# Mutating a minibinder against a putative pre-16S rRNA nuclease

Target, a putative pre-16S rRNA nuclease from Clostridia: MKILAVDYGLSRTGLAVSDIMGTIATPLEHLPSRNEDKMLTALLAVIANIRPEKIIMGLPLRTDMRESDMAERVKAFAVRLREASGLDVELLSEMYTTVIASKLLHENEKNSKKQRGLIDSAAAAVLLQSYLDKQKSL

Starting minibinder: SFVDRFADHVEAVARTRRQRRLARRFRRQARTFKNPLYAVVFLQLARFEVSGRADPESRRWLLRFLRAFGDDPDARAALRIVRQARRERRRRRQ

Co-folded model of the target and the binder:
């Protein structure tokens, strides 16, 4: 099963894809996401090209009010993505906490826009790989 | 850790004793990186060197990642180690 991971962000969205056997996660080029309509259009083009059977997204755990706002934005985008793509979109909260901690270790005000996008797609690959490994341990 | 899970996949593509030894060396190196995303990117490149097979677009993306962070000594070390492993593998094919 080929799976696409979408690490949704307000400015940038990281992407990763699995192989057809669902074994290895590989990062893809990130998408700018300040304009969500344009980002959704670009994401649908990616989906048309790679033809995943399923989408996963990170869902930030609510530990304070700020994460509550971001979780609601992720859920809203997931609805749009399901409707536009016709694909299953699964939200992953438990695994995403580890991904968030890793991204915070890499966040630096001196990072360029290009560097930050690369971090986001590497984080999407980590999320996807954790999901694939958990599926195999069932 | 997720770094160790990526290292497991590098060992899984090893078919010979030499490739297993190489994969274990890559795991030890990845554990020294302070930045776990560098470790993951390094291990994805390492998997290509252990198996001798690479998706060219994926390899280009991963190298671009490490080059973009070339001021970081861990990213430089990752590039050096992967390039040396590639050179050693190419010499053995001659």
């Amino acid at each position: 099963m080929k799976i696409l991971a979408v690490d949704y962000g307000l400015s940038r969205t990281g992407l990763a894809v699995s192989d057809i056997m669902g074994t290895i996660a590989t990062p893809l080029e990130h998408l700018p996401s300040r304009n969500e309509d344009k980002m959704l259009t670009a994401l649908l083009a990616v989906i048309a090209n790679i033809r995943p059977e399923k989408i996963i997204m990170g869902l930030p755990l609510r530990t304070d009010m700020r994460e509550s706002d971001m979780a609601e934005r992720v859920k809203a985008f997931a609805v749009r993505l399901r409707e536009a793509s016709g694909l299953d979109v699964e939200l992953l909260s438990e695994m995403y906490t580890t991904v968030i901690a890793s991204k915070l270790l890499h966040e630096n005000e001196k990072n360029s826009k290009k560097q930050r996008g690369l971090i986001d797609s590497a984080a999407a690959a980590v999320l996807l790989q954790s999901y694939l490994d958990k599926q195999k341990s069932l | 850790s997720f770094v160790d899970r990526f290292a497991d996949h590098v060992e899984a593509v090893a078919r010979t004793r030499r490739q297993r030894r190489l994969a274990r060396r890559f795991r030890r190196q990845a554990r020294t990186f302070k930045n776990p995303l560098y470790a993951v990117v390094f291990l994805q490149l390492a998997r290509f060197e252990v198996s001798g097979r690479a998706d060219p677009e994926s390899r280009r993306w991963l190298l671009r990642f490490l080059r973009a962070f070339g001021d970081d000594p861990d990213a430089r070390a990752a590039l050096r180690i992967v390039r040396q492993a590639r050179r050693e593998r190419r010499r053995r094919r001659q």

All structures here are modeled, so read every effect on binding as a prediction, not a measurement.

## Binder helix 4 and its partners

Q: Is the F69L mutant predicted to bind worse than the parent sequence, meaning the best design so far?

A: Yes, worse. F69, on binder helix 4, rests against target Q115 and I119, whereas leucine only grazes Q115. Binder L37 also shifts from target H106 and A122 to V126. The smaller side chain probably cannot cover the hydrophobic I119 as the ring does.

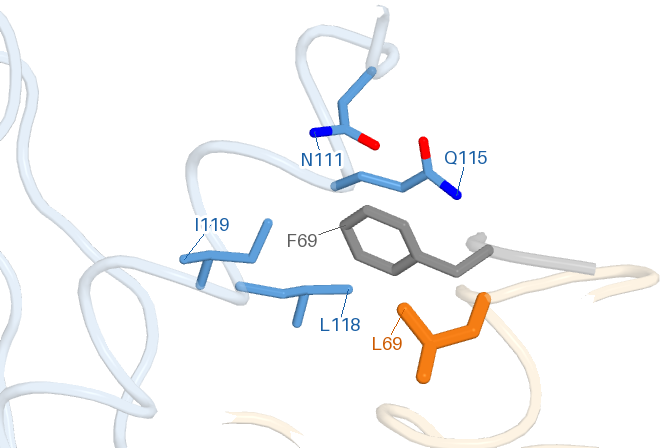
F69L near target Q115 and I119, with the old side chain gray, the new one orange and target residues blue. The close-ups each come from a single predicted structure, whose polar contacts are dashed; the text goes by what most predictions agree on, which may be fewer bonds.

Q: Which label fits the prediction for Q44M+F69E: beneficial, detrimental or neutral?

A: Detrimental, strongly so, and the mutant cannot be placed reliably. In the parent, Q44 on helix 3 hydrogen-bonds to the backbone of target A25. Methionine cannot replace that bond, and glutamate brings charge to the site facing target I119. Either could be responsible.

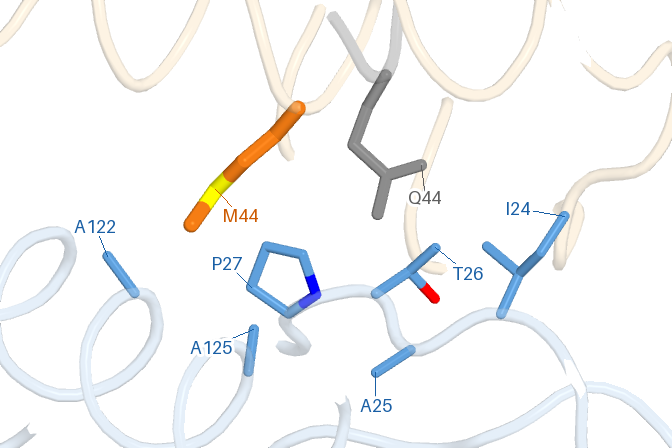
Q44M beside target A25, T26 and P27.

Q: What happens to predicted binding in the R5Y+F69Y mutant?

A: It likely drops sharply, and the binding position becomes uncertain. Tyrosine cannot keep the salt bridge from R5, on helix 1, to target D133. At 69 it preserves the ring but adds a hydroxyl that may need a polar partner. The two effects cannot be separated.

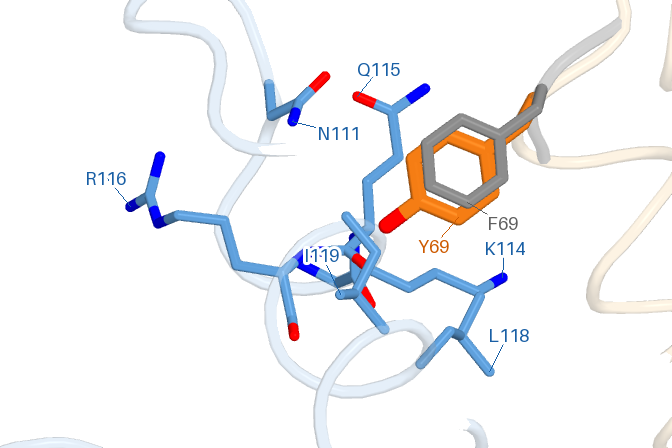
F69Y, laid onto the earlier design's pose, near target Q115, L118 and I119.

Q: Is L37M+F69W expected to bind worse than the parent sequence?

A: Yes, worse, with no dependable model of the complex. Binder L37, on helix 3, normally lies against target H106 and A122. Both replacements are hydrophobic, so a change in shape may be the trouble, though at which position is unclear.

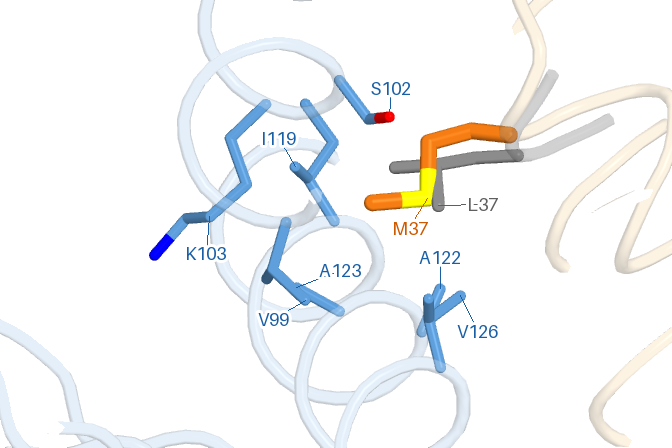
L37M among target S102, A122, A123 and V126.

## Across binder helices 1, 3 and 4

Q: Is F6L+W61R predicted to be beneficial, detrimental or neutral?

A: Detrimental. W61, on helix 4, spans target P27, L118, S121 and A122, while arginine reaches only L28. On helix 1, leucine at 6 keeps target Q129 but lets go of V126. Losing tryptophan's broad nonpolar face is a plausible cost, although this pair does not isolate it.

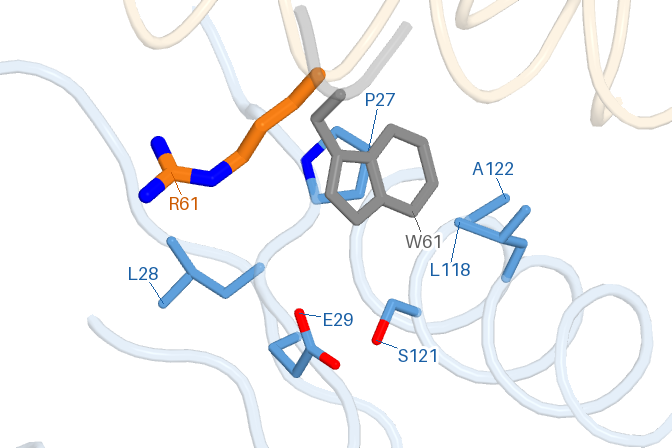
W61R near target P27, L28, L118 and A122.

Q: Where does computed binding go with F69T?

A: It likely falls a long way, and no arrangement is convincing. Threonine is short and partly polar, so it presumably cannot stand in for the ring against target Q115 and I119. Like F69L, it suggests that shrinking this side chain is costly.

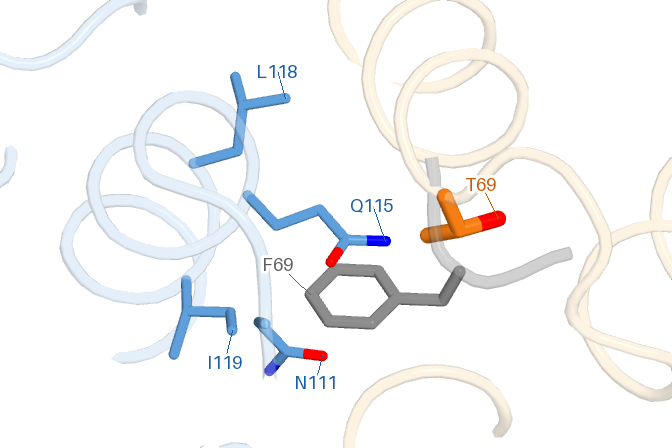
F69T near target Q115, L118 and I119.

Q: Does H9F+L37F bind worse than the parent sequence in the prediction?

A: Yes, worse, and its placement is doubtful. H9, on helix 1, touches target I24 and hydrogen-bonds to Q129 and D133. Phenylalanine cannot make those bonds, and at binder position 37 it may crowd target H106 and A122. Either change could explain the loss.

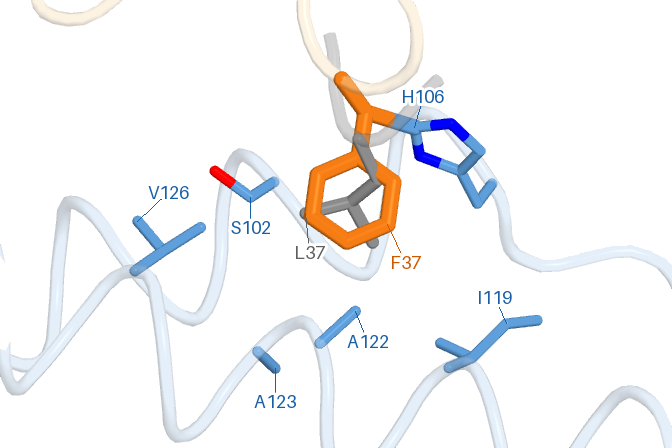
L37F among target H106, A122 and V126.

Q: Would the prediction label L37V+F65Q beneficial, detrimental or neutral?

A: Detrimental, by a wide margin, with no trustworthy docked structure. F65, on helix 4, covers target L118 and A122, and binder L37 also meets A122. Shortening one side chain while making the other polar probably weakens this shared hydrophobic patch.

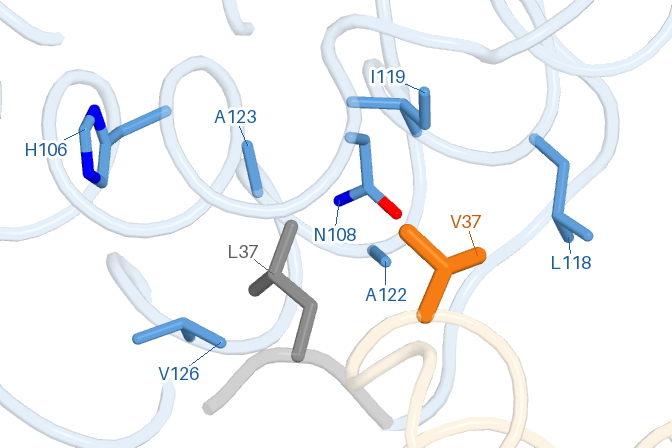
L37V near target H106, A122 and V126.

Q: What happens to modeled binding with F65L+F69W?

A: It likely stays put, and the parent sequence is retained. L65 makes no lasting contact, and W69 only brushes target Q115 and L118. Meanwhile binder Y38 reaches target I119, and binder Q44 settles against T26 and P27, which may compensate. Evidently F69W can be tolerated in some company.

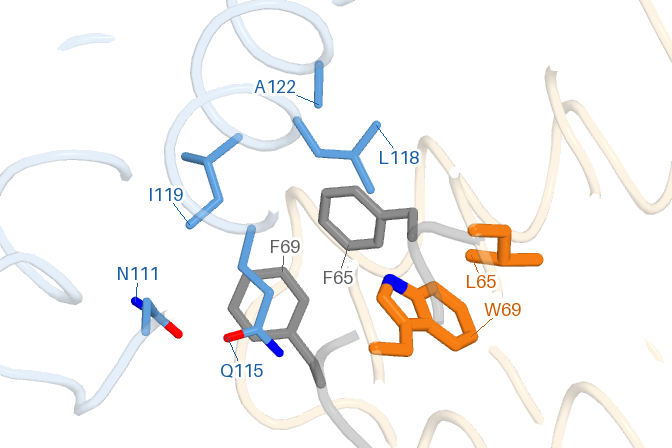
F69W and F65L near target Q115, L118, I119 and A122.

## The binder loop at 53, helix 4 and helix 1

Q: Is the R53I mutant predicted to bind worse than the parent sequence?

A: No, it's better, and it becomes the parent sequence. Neither arginine nor isoleucine at this binder loop position holds a contact with the target, so the contacts do not explain the gain.

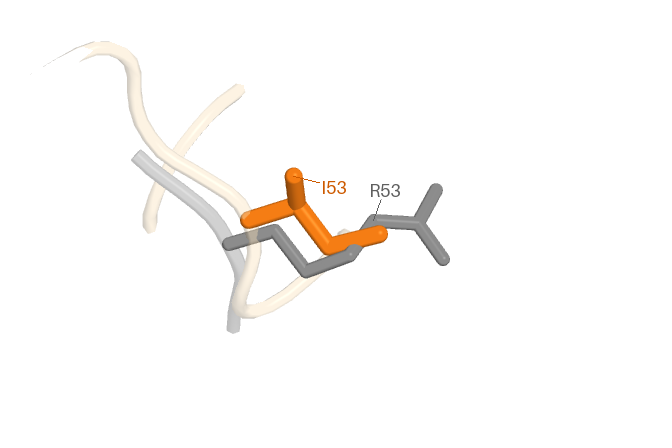
R53I, with no target residue close enough to be drawn.

Q: Which label does the computed result give W61Y: beneficial, detrimental or neutral?

A: Detrimental, heavily so, and the binder finds no reliable seat. Tyrosine is aromatic too, but smaller and tipped with a hydroxyl. Together with the earlier mutant containing W61R, this suggests that tryptophan is particularly suited to bridging target P27 and the helical L118, S121 and A122.

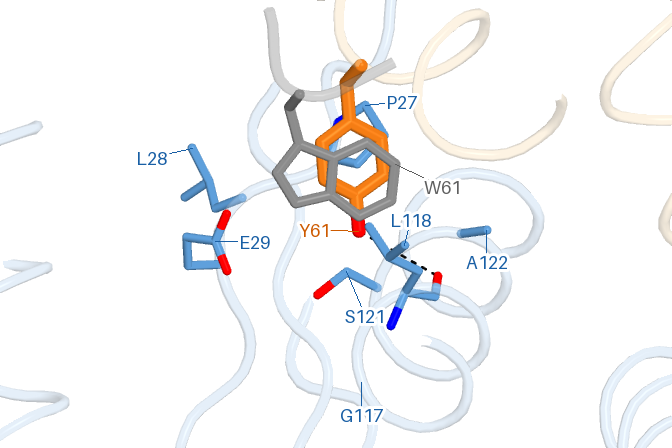
W61Y between target P27, L118, S121 and A122.

Q: How does predicted binding respond to R5V?

A: It likely goes down. In the current parent, binder R5 forms a salt bridge with target D133 and a hydrogen bond with S130. Valine can make neither and only skims Q129 and D133, so arginine's reach and charge seem to matter.

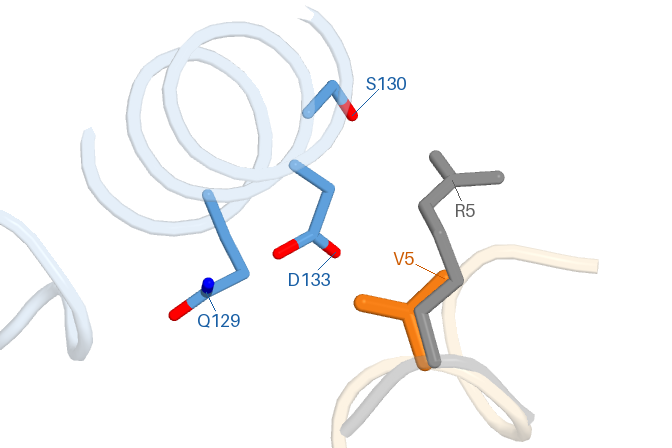
R5V near target Q129, S130 and D133.

Q: Is S58A expected to bind worse than the parent sequence?

A: No, it's better, and it is carried forward with R53I. S58, on helix 4, leans on target T26. Alanine touches it more lightly, and binder R64 slips off target K114. These losses do not account for the gain, but alanine's preference for helices might.

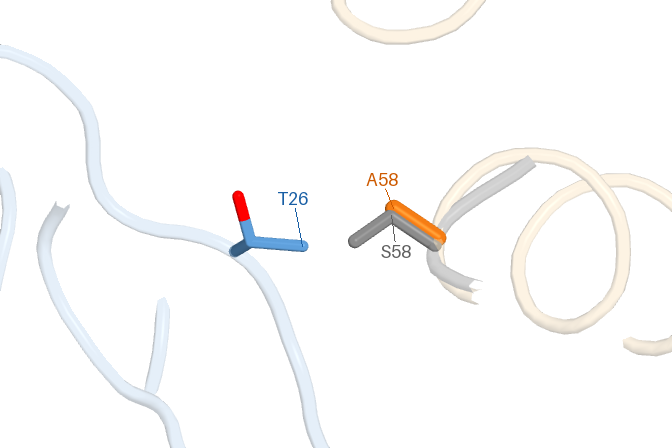
S58A beside target T26.

## Binder helix 1 and the surrounding positions

Q: Does F6L+I81D come out beneficial, detrimental or neutral in the prediction?

A: Beneficial, and both mutations join the parent sequence. Binder L6 again keeps target Q129 and releases V126, while position 81, on helix 5, stays off the interface. Binder F2 gains target Q129, H9 loses its bond to Q129 but gains contact with T23, and N35 bonds to the backbone of target S102. Neither mutation can take sole credit, though F6L now looks a less likely culprit in F6L+W61R.

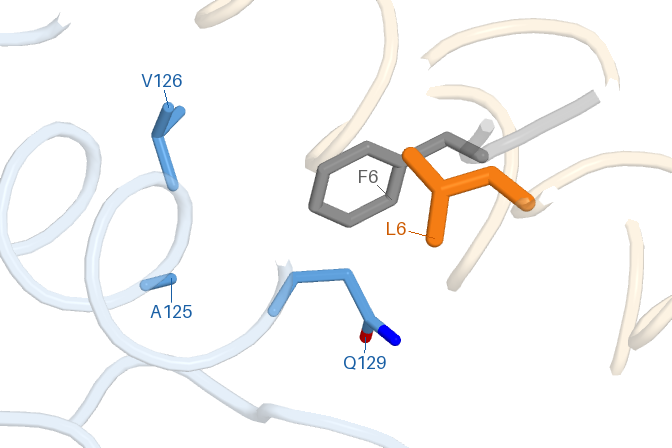
F6L near target A125, V126 and Q129.

Q: What happens to predicted binding in the L6R mutant?

A: It likely plunges. Arginine keeps the contact with target Q129, bonds to its backbone and forms a salt bridge with D133. However, binder H9 loses its bond to D133, Q44 loses its bond to target A25, and F2 leaves Q129. The new polar contacts may come at the expense of more useful ones.

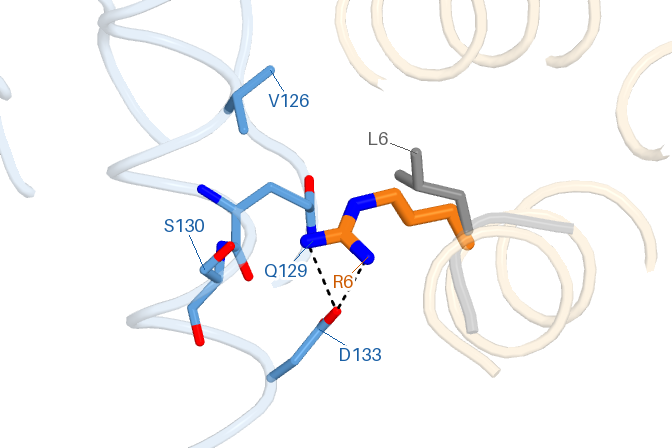
L6R near target Q129, S130 and D133.

Q: Is L62Y modeled to bind worse than the parent sequence?

A: Yes, far worse. L62, on helix 4, sits against target P27. Tyrosine keeps that contact and adds a hydrogen bond to the A25 backbone. Yet the binder's R5 salt bridge, H9 contact with T23 and N35 bond to S102 all vanish, suggesting that the bulkier ring nudges the whole binder out of position.

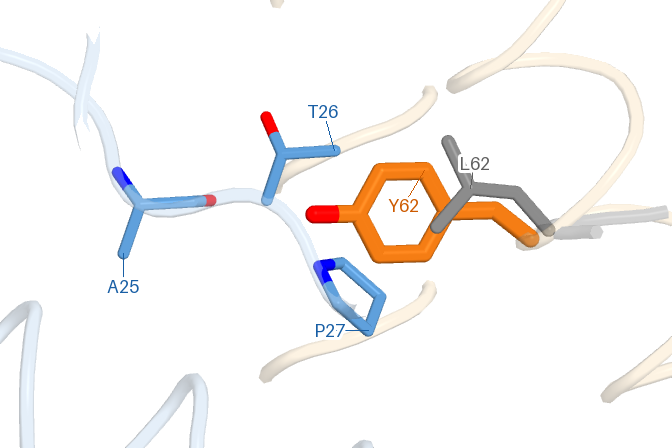
L62Y beside target A25, T26 and P27.

Q: Which predicted label suits L6R+H9R: beneficial, detrimental or neutral?

A: Detrimental, and severely. Both new arginines form salt bridges with target D133, and R6 also bonds to S130. Binder R5 loses its own bridge, and N35 leaves target S102. The arginines may be competing for one carboxylate, but L6R alone was already very costly, so the effect of H9R is unclear.

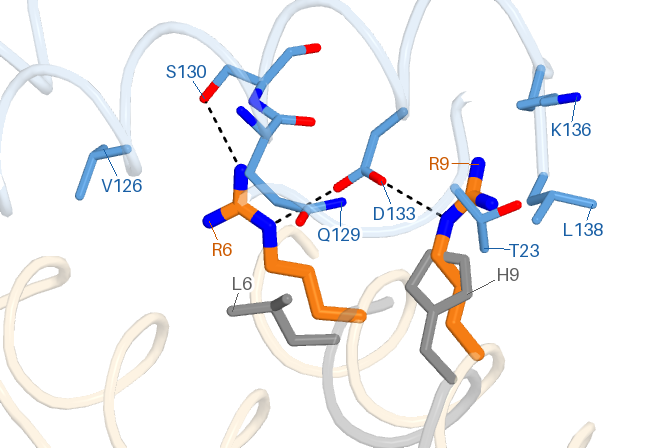
H9R and L6R near target T23, Q129, S130 and D133.

Q: What does K34R do to predicted binding?

A: It likely stays about level, so the parent sequence stands. Lysine in this binder loop has no persistent partner. Arginine keeps the charge and just reaches target L105, while binder Y38 gains a hydrogen bond to H106. These additions apparently count for little.

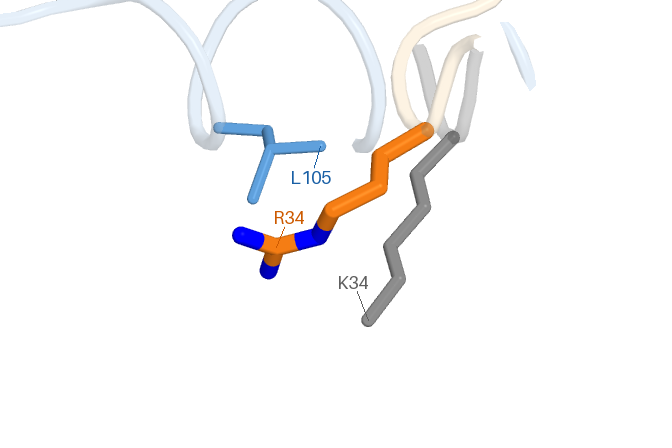
K34R beside target L105.

## What the target wants from a binder

The best design carries F6L+R53I+S58A+I81D. It has a confidently modeled interface and is predicted to bind far better than the start.

Final sequence: SFVDRLADHVEAVARTRRQRRLARRFRRQARTFKNPLYAVVFLQLARFEVSGIADPEARRWLLRFLRAFGDDPDARAALRDVRQARRERRRRRQ

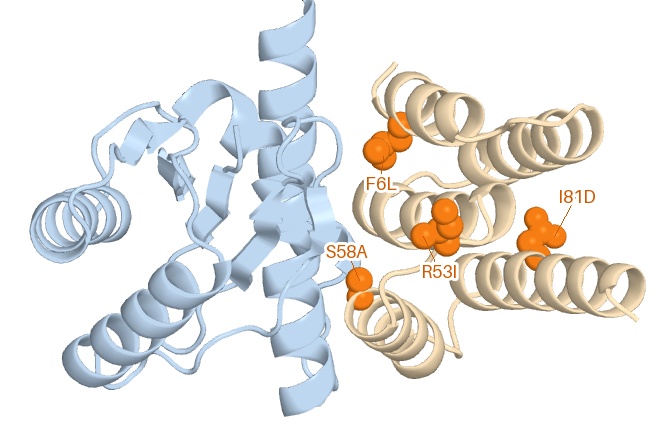
The final complex, with the target pale blue, the binder pale orange and side chains that differ from the start as orange spheres.

The predictions favor a hydrophobic center on binder helix 4: tryptophan at 61 across target P27, L118 and A122, phenylalanine at 69 against Q115 and I119, and a compact leucine at 62 on P27. Binder F65 and L37 complete the patch around target A122. They were only mutated in pairs, so their individual importance is less certain, and F65L+F69W was tolerated.

Around this center, the predictions favor arginine at binder position 5 for target D133, an uncharged leucine at 6 and alanine at 58. The best design also keeps binder H9 bonded to target D133, Q44 to the A25 backbone, and N35 to S102 and H106, though none was tested alone.

The modeled results argue against shrinking binder positions 61 or 69, putting a bulky ring at 62, or adding arginine at 6. An extra hydrogen bond or salt bridge can accompany much weaker predicted binding when existing contacts are lost. Positions away from the target also deserve a try, as R53I shows.